# Substitutions in a nanobody against ribosomal protein eL30

A loop proline, flanked by a lysine and a phenylalanine, marks the site considered here on large ribosomal subunit protein eL30 from Archaeoglobus fulgidus. All structures and binding effects below come from computational prediction, not from experiment.

Target sequence: MTEVETIIKTVLKTGGYRLGSKSTLKSLRNGEAKAVIVASNCPEEVLEKIKSYDVKILVYNGTNMELGALCGKPFSVAAMAITEEI

Starting nanobody: QVQLVESGGGLVQAGGSLRLSCAASGSNTSDLDFGWYRQAPGKQRELVAAIEVSGSPHYGDFVKGRFTISRGNAKNTVYLQMNSLSVEDTAVYYCAAVLGYYDPNARFYWGQGTQVTVSS

Folding the sequences together gives this model.
């Protein structure tokens, strides 16, 4: 299990996350996000918006569909915010 | 292991309605998050609707309030009520499921699909 997968497993239990590109960008604007995890195929335009914030960005080694399924969602997740200290 | 079986597809006139059903069998079927996807010839498979174990629904933008996803009382069956159908809704509709909690295998389960054909 990778470091990124360990973080995801942990925050899914604690509730310290937001799923999806829109929720992630909102969390960044509000100052909630402490880190962001992106799928390997996160669209460039989404990634560039995330990069415009001074935040730690981690890459999940899988597609947005796989990240969704990893988190128990039957839809794609290109990015997720981590809202607690890691 | 999870198996999904769709039913309720068929031919319908434009403006009409259909109700799709998906029954899950196997272990942990009450712990599944479900989705409906569709694929028309020459197009990519796209999300129509999803429903979490909690009952929270999600819809693709093209749905525009015409479709409703719901979950049966036993939680191993999912329905898609499709109203105000148009020719653009013609596609094979697939039931999909994932475990509704952390899954290290990142696995999707898929049904075989049910054809929906909307005639003008």
């Amino acid at each position: 299990m990778t470091e990124v997968e360990t973080i995801i497993k942990t925050v899914l239990k604690t509730g310290g996350y937001r799923l999806g590109s829109k929720s992630t960008l909102k969390s960044l604007r509000n100052g909630e996000a402490k880190a962001v995890i992106v799928a390997s195929n996160c669209p460039e335009e989404v990634l560039e918006k995330i990069k415009s914030y001074d935040v730690k960005i981690l890459v999940y080694n899988g597609t947005n569909m796989e990240l969704g399924a990893l988190c128990g969602k039957p839809f794609s997740v290109a990015a997720m915010a981590i809202t607690e200290e890691i | 292991q999870v198996q999904l079986v769709e039913s309720g597809g068929g031919l319908v006139q434009a403006g009409g309605s259909l109700r799709l059903s998906c029954a899950a069998s196997g272990s942990n079927t009450s712990d599944l998050d479900f989705g409906w996807y569709r694929q028309a010839p020459g197009k990519q498979r796209e999300l129509v609707a999803a429903i979490e174990v909690s009952g929270s629904p999600h819809y693709g933008d093209f749905v525009k309030g015409r479709f409703t996803i719901s979950r049966g009382n036993a939680k191993n069956t999912v329905y898609l009520q499709m109203n105000s159908l148009s020719v653009e809704d013609t596609a094979v509709y697939y039931c999909a499921a994932v475990l509704g909690y952390y899954d290290p295998n990142a696995r999707f389960y898929w049904g075989q699909g049910t054809q929906v054909t909307v005639s003008s």

Residues are numbered sequentially along each chain, without an antibody numbering scheme. The proline is target P74, and the site extends from its loop to helical residues including K9, L12, M65, A69 and L70. Each candidate carries substitutions in the binder and is compared with the reference, the best design so far.

## 1. G35I

Problem: Binder G35, in CDR1, only grazes target P74. What does isoleucine do here?

Solution: Predicted affinity decreases, and G35I is dropped. The candidate cannot be placed reliably on the target, so its contacts are unknown. There may be too little room for a branched side chain.

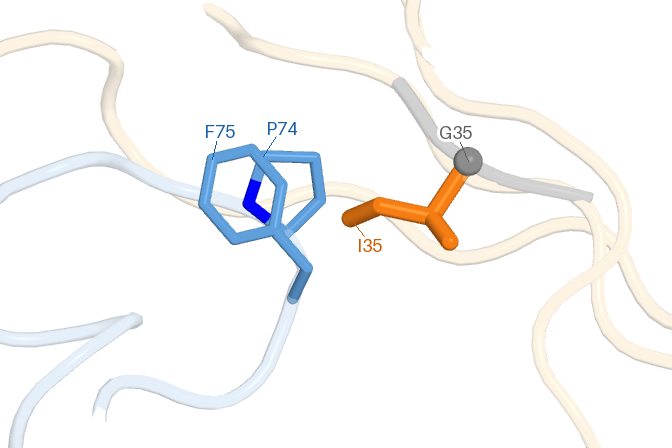
G35I laid onto the reference pose near P74 and F75, with the old side chain gray, the new one orange and target residues blue. Each close-up shows one of several predicted models, with close polar atoms joined by dashes; the discussion ignores those that don't recur across predictions.

## 2. D103Y

Problem: The backbone of binder D103, in CDR3, hydrogen-bonds to the backbone of target L70. How does tyrosine fare?

Solution: The modelled interface deteriorates sharply, and the reference stands. No dependable pose emerges. Tyrosine has the same backbone groups, but its ring may push them out of alignment.

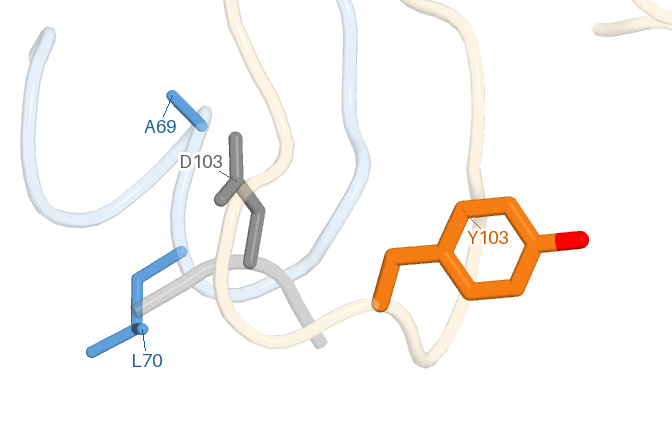
D103Y with target A69 and L70.

## 3. Y102Q

Problem: Binder Y102, in CDR3, rests against target K9, L12 and L70. What follows from substituting glutamine?

Solution: The candidate comes out behind in the prediction, so tyrosine stays. Its placement is uncertain, but a flexible amide probably covers the leucines less well than an aromatic ring.

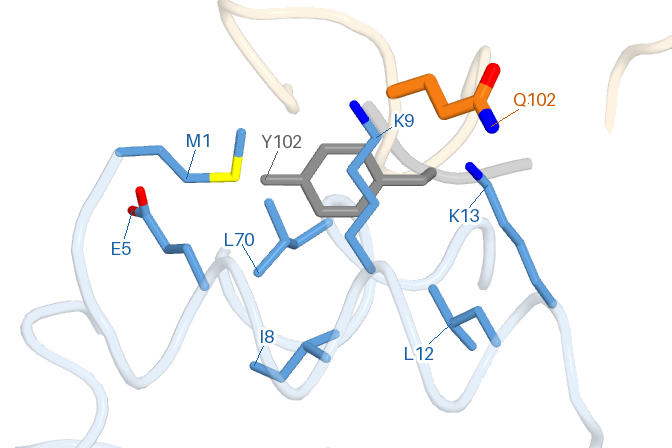
Y102Q laid onto the reference pose, with target residues including K9, L12 and L70.

## 4. E52Y

Problem: Binder E52, in CDR2, lies against target K73 and forms a salt bridge with it. What happens with tyrosine?

Solution: Predicted affinity decreases greatly, and glutamate is retained. The model finds no convincing arrangement. Losing the charge that pairs with K73 is a likely cause, although the added bulk could also matter.

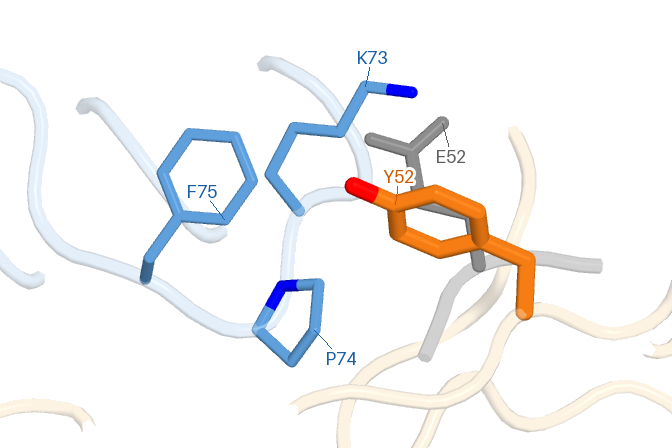
E52Y beside target K73, P74 and F75.

## 5. G35Y and G100H

Problem: Binder G35 brushes target P74, while G100, in CDR3, brushes target G72. What if they become tyrosine and histidine, respectively?

Solution: The modelled interaction gets much weaker, and neither substitution is kept. The pose is unresolved. Replacing glycines with rings may cause crowding or backbone strain, but the two effects cannot be separated.

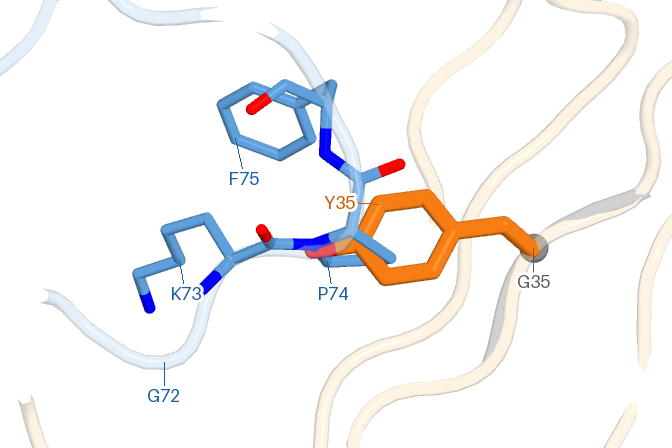
G35Y laid onto the reference pose by target G72, K73, P74 and F75.

## 6. A106W

Problem: Binder A106, in CDR3, touches target E66 and L70. How does tryptophan compare?

Solution: It comes out far behind in the prediction and is discarded. No trustworthy contacts are available, but an indole ring plausibly overfills the space that a methyl group occupies beside the helix.

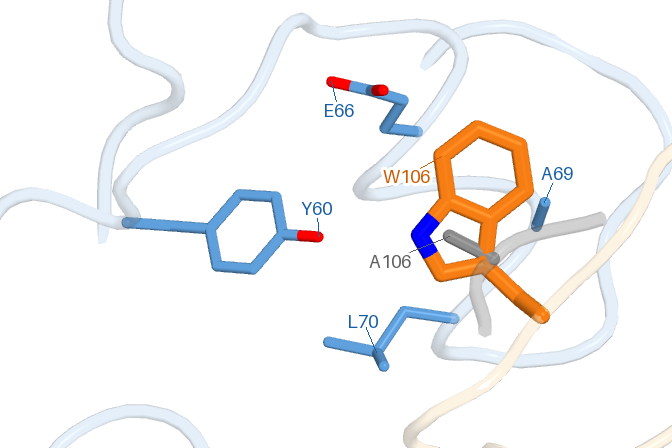
A106W laid onto the reference pose near target Y60, E66, A69 and L70.

## 7. D33H

Problem: Binder D33, in CDR1, sits against target P74. What is the effect of histidine?

Solution: There is a large decrease in predicted affinity, leaving the reference in place. The candidate has no well-defined position on the target. Histidine's ring may be too wide to sit so near the loop.

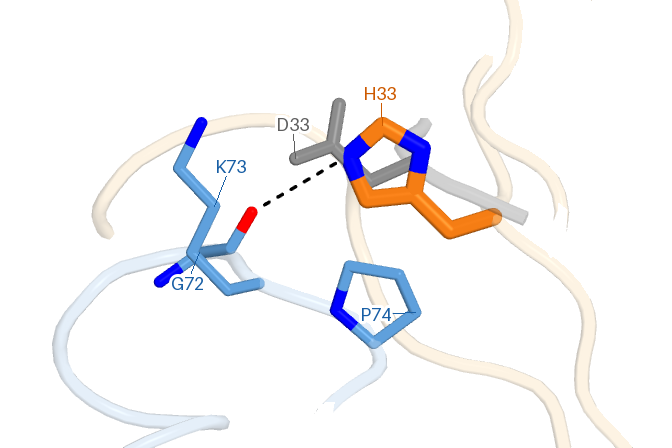
D33H with target G72, K73 and P74.

## 8. V98M

Problem: Binder V98, in CDR3, nestles among target A69, G72, K73 and P74. What does methionine change?

Solution: The modelled interface deteriorates severely, so valine remains. No reliable pose is found. Both residues are hydrophobic, which suggests that valine's short, branched shape matters where the target's helix meets its loop.

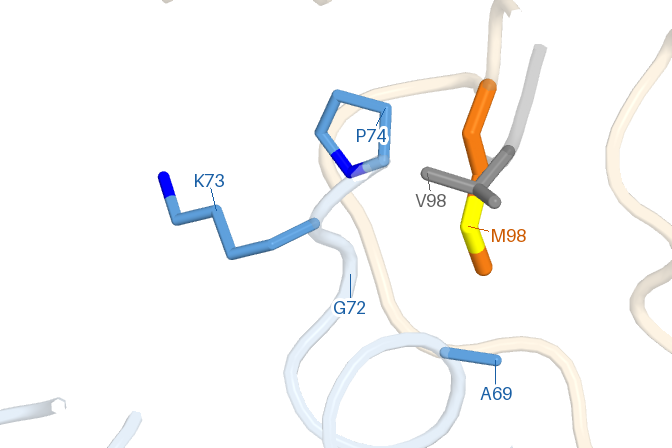
V98M among target A69, G72, K73 and P74.

## 9. D103W

Problem: Binder D103 meets target L70 through a backbone hydrogen bond. What results from tryptophan at this position?

Solution: The modelled interaction becomes far weaker, and D103W is set aside. As with tyrosine, the placement is uncertain, consistent with large rings disturbing this part of CDR3.

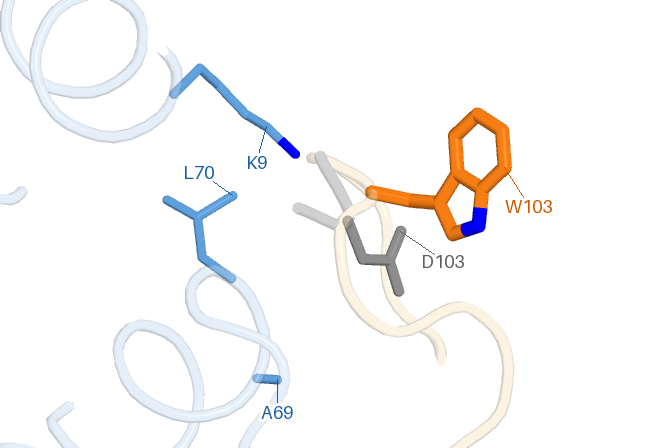
D103W near target K9, A69 and L70.

## 10. D103I

Problem: The same binder aspartate, hydrogen-bonded through its backbone to target L70, now becomes isoleucine. Where does this candidate rank?

Solution: Predicted affinity is about unchanged, and the reference keeps D103. I103 only skims L70, without the hydrogen bond, while binder F108 gains contact with target F75. Neither the charge nor that bond appears essential, so the aromatic results more likely reflect size or shape.

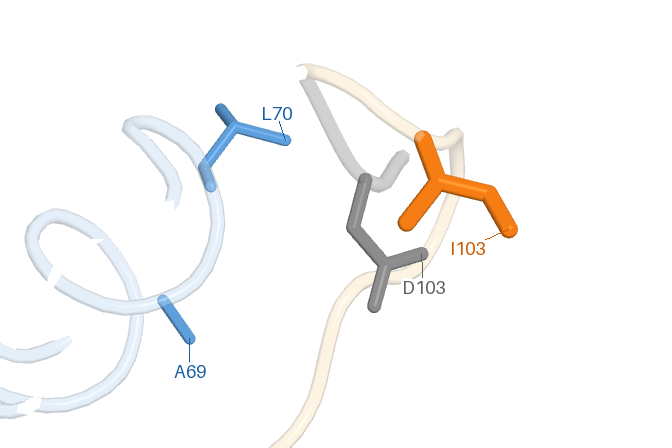
D103I beside target A69 and L70.

## 11. G100R and A106V

Problem: Binder G100 lightly touches target G72, and binder A106 contacts target E66 and L70. How do arginine at 100 and valine at 106 fare together?

Solution: The pair falls far behind in the prediction and is not retained. No credible pose is available to assign the blame. Either enlargement could crowd the interface.

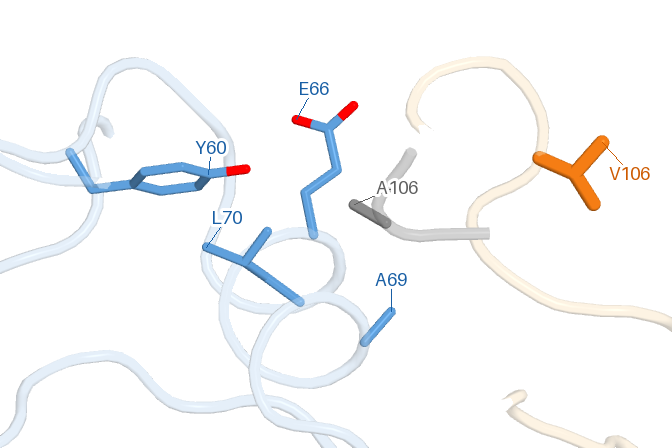
A106V laid onto the reference pose with target Y60, E66, A69 and L70.

## 12. G100S

Problem: Binder G100 makes marginal contact with target G72. What happens when it alone becomes serine?

Solution: Predicted affinity increases greatly, and this candidate becomes the reference. S100 still only grazes G72, so the contacts do not explain the gain. Serine may restrain the flexible CDR3 without the bulk of histidine or arginine.

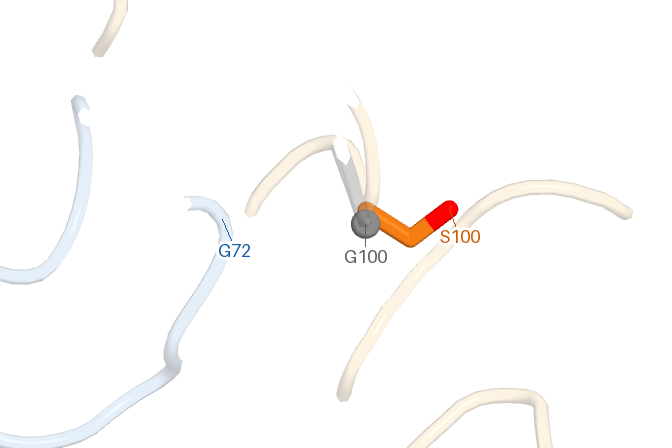
G100S next to target G72.

## 13. D33N

Problem: With S100 in place, binder D33 leans on target P74. What does asparagine do?

Solution: The modelled interface improves, and D33N joins the reference. N33 keeps the P74 contact and adds a hydrogen bond to the backbone of target G72, although binder E52 loses its packing against target K73. Asparagine is about the size of aspartate but can donate a hydrogen bond to a backbone carbonyl, which probably explains its advantage.

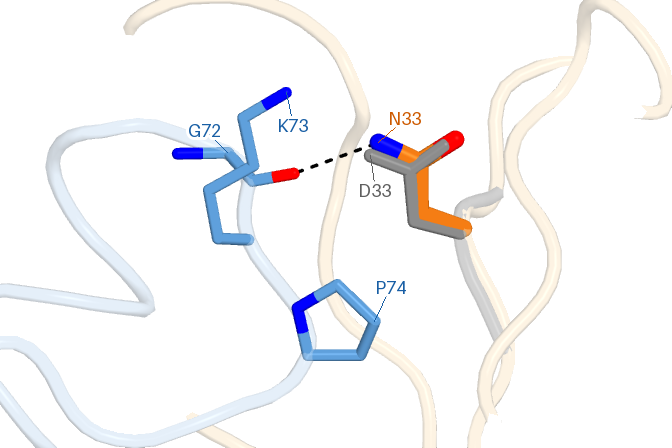
D33N alongside target G72, K73 and P74.

## 14. N33Y

Problem: Binder N33 touches target P74 and hydrogen-bonds to the backbone of G72. How does tyrosine compare?

Solution: The modelled interaction gets much weaker, so N33 stays. The candidate cannot be positioned with confidence. Tyrosine removes the amide and, like histidine, probably brings more bulk than this spot accepts.

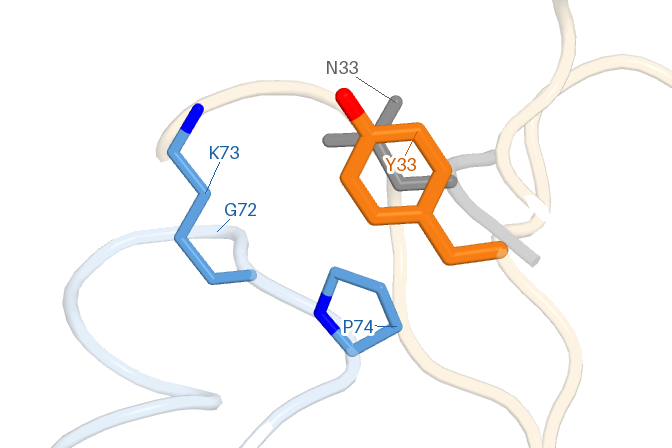
N33Y with target G72, K73 and P74.

## 15. L99Y and Y102F

Problem: In the binder's CDR3, L99 skims target A69 and G72, while Y102 lies on target K9, L12 and L70. What follows from tyrosine at 99 and phenylalanine at 102?

Solution: The candidate comes out ahead in the prediction, and both substitutions enter the reference. Y99 only brushes G72. F102 keeps the old ring's contacts and also reaches target M1 and I8. Binder P104 now meets M1 too, while binder A106 and F108 lose contact with target L70 and F75, respectively. Removing the hydroxyl may let the ring at 102 settle into a largely nonpolar patch, but neither substitution is tested alone, so neither can take the credit.

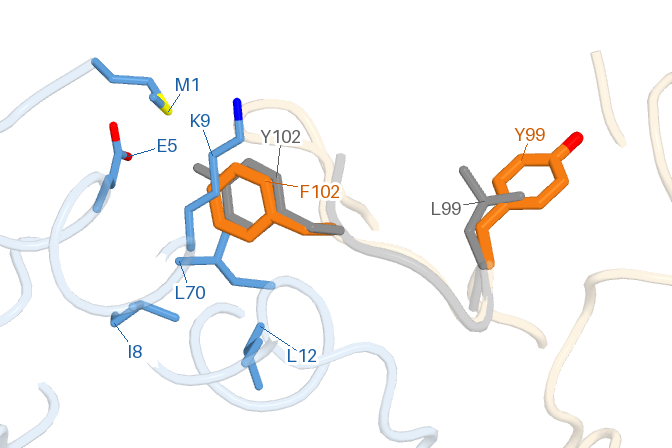
Y102F and L99Y, with target residues including M1, I8, K9, L12 and L70.

## 16. F102N

Problem: Binder F102 contacts target M1, I8, K9, L12 and L70. What is the effect of asparagine?

Solution: Predicted affinity decreases steeply, and the reference keeps F102. N102 retains only the L12 contact, and binder P104 loses target M1, although binder F108 regains target F75. As with glutamine, a polar amide seems a poor substitute for a ring on this patch.

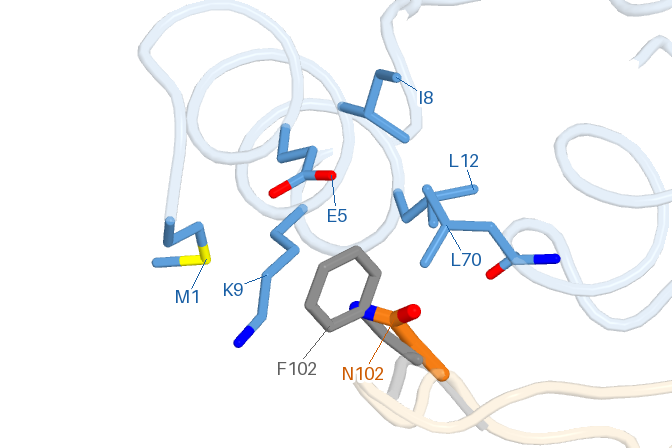
F102N with target M1, E5, I8, K9, L12 and L70.

## What this target wants from a binder

The best design overall is candidate 15, which carries D33N, L99Y, G100S and Y102F. It comes out far ahead of the start in the prediction, and its interface is modelled with confidence.

Final nanobody: QVQLVESGGGLVQAGGSLRLSCAASGSNTSDLNFGWYRQAPGKQRELVAAIEVSGSPHYGDFVKGRFTISRGNAKNTVYLQMNSLSVEDTAVYYCAAVYSYFDPNARFYWGQGTQVTVSS

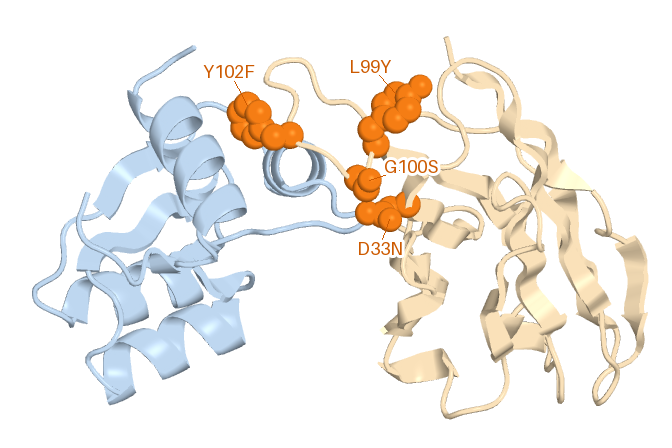
The whole final complex, with the target pale blue, the binder pale orange and side chains that differ from the start as orange spheres.

Along the target's loop, the predictions favor a close fit with matched polar groups. Binder N33 supplies a small hydrogen-bond donor for the G72 backbone, E52 a negative charge for K73, and V98 a compact hydrophobic side chain beside P74. Serine is strongly favored over glycine at binder position 100, for reasons the contacts leave open.

On the helices, the predictions favor an aromatic ring at binder position 102, where phenylalanine, accompanied by Y99, covers target M1, I8, K9, L12 and L70. Binder P104 touches target M1, and the small A106 ends up against target A69.

Other binder aromatics, never varied here, complete the modelled interface. Y37, F108 and W110 gather around target M65, with Y37 also hydrogen-bonding to the P74 backbone, and H58 rests on target F75.

The predictions disfavor rings at binder positions 33, 52, 103 and 106, isoleucine at 35, methionine at 98 and polar amides at 102. Large residues at 100 are also suspect, though they appear only alongside other substitutions.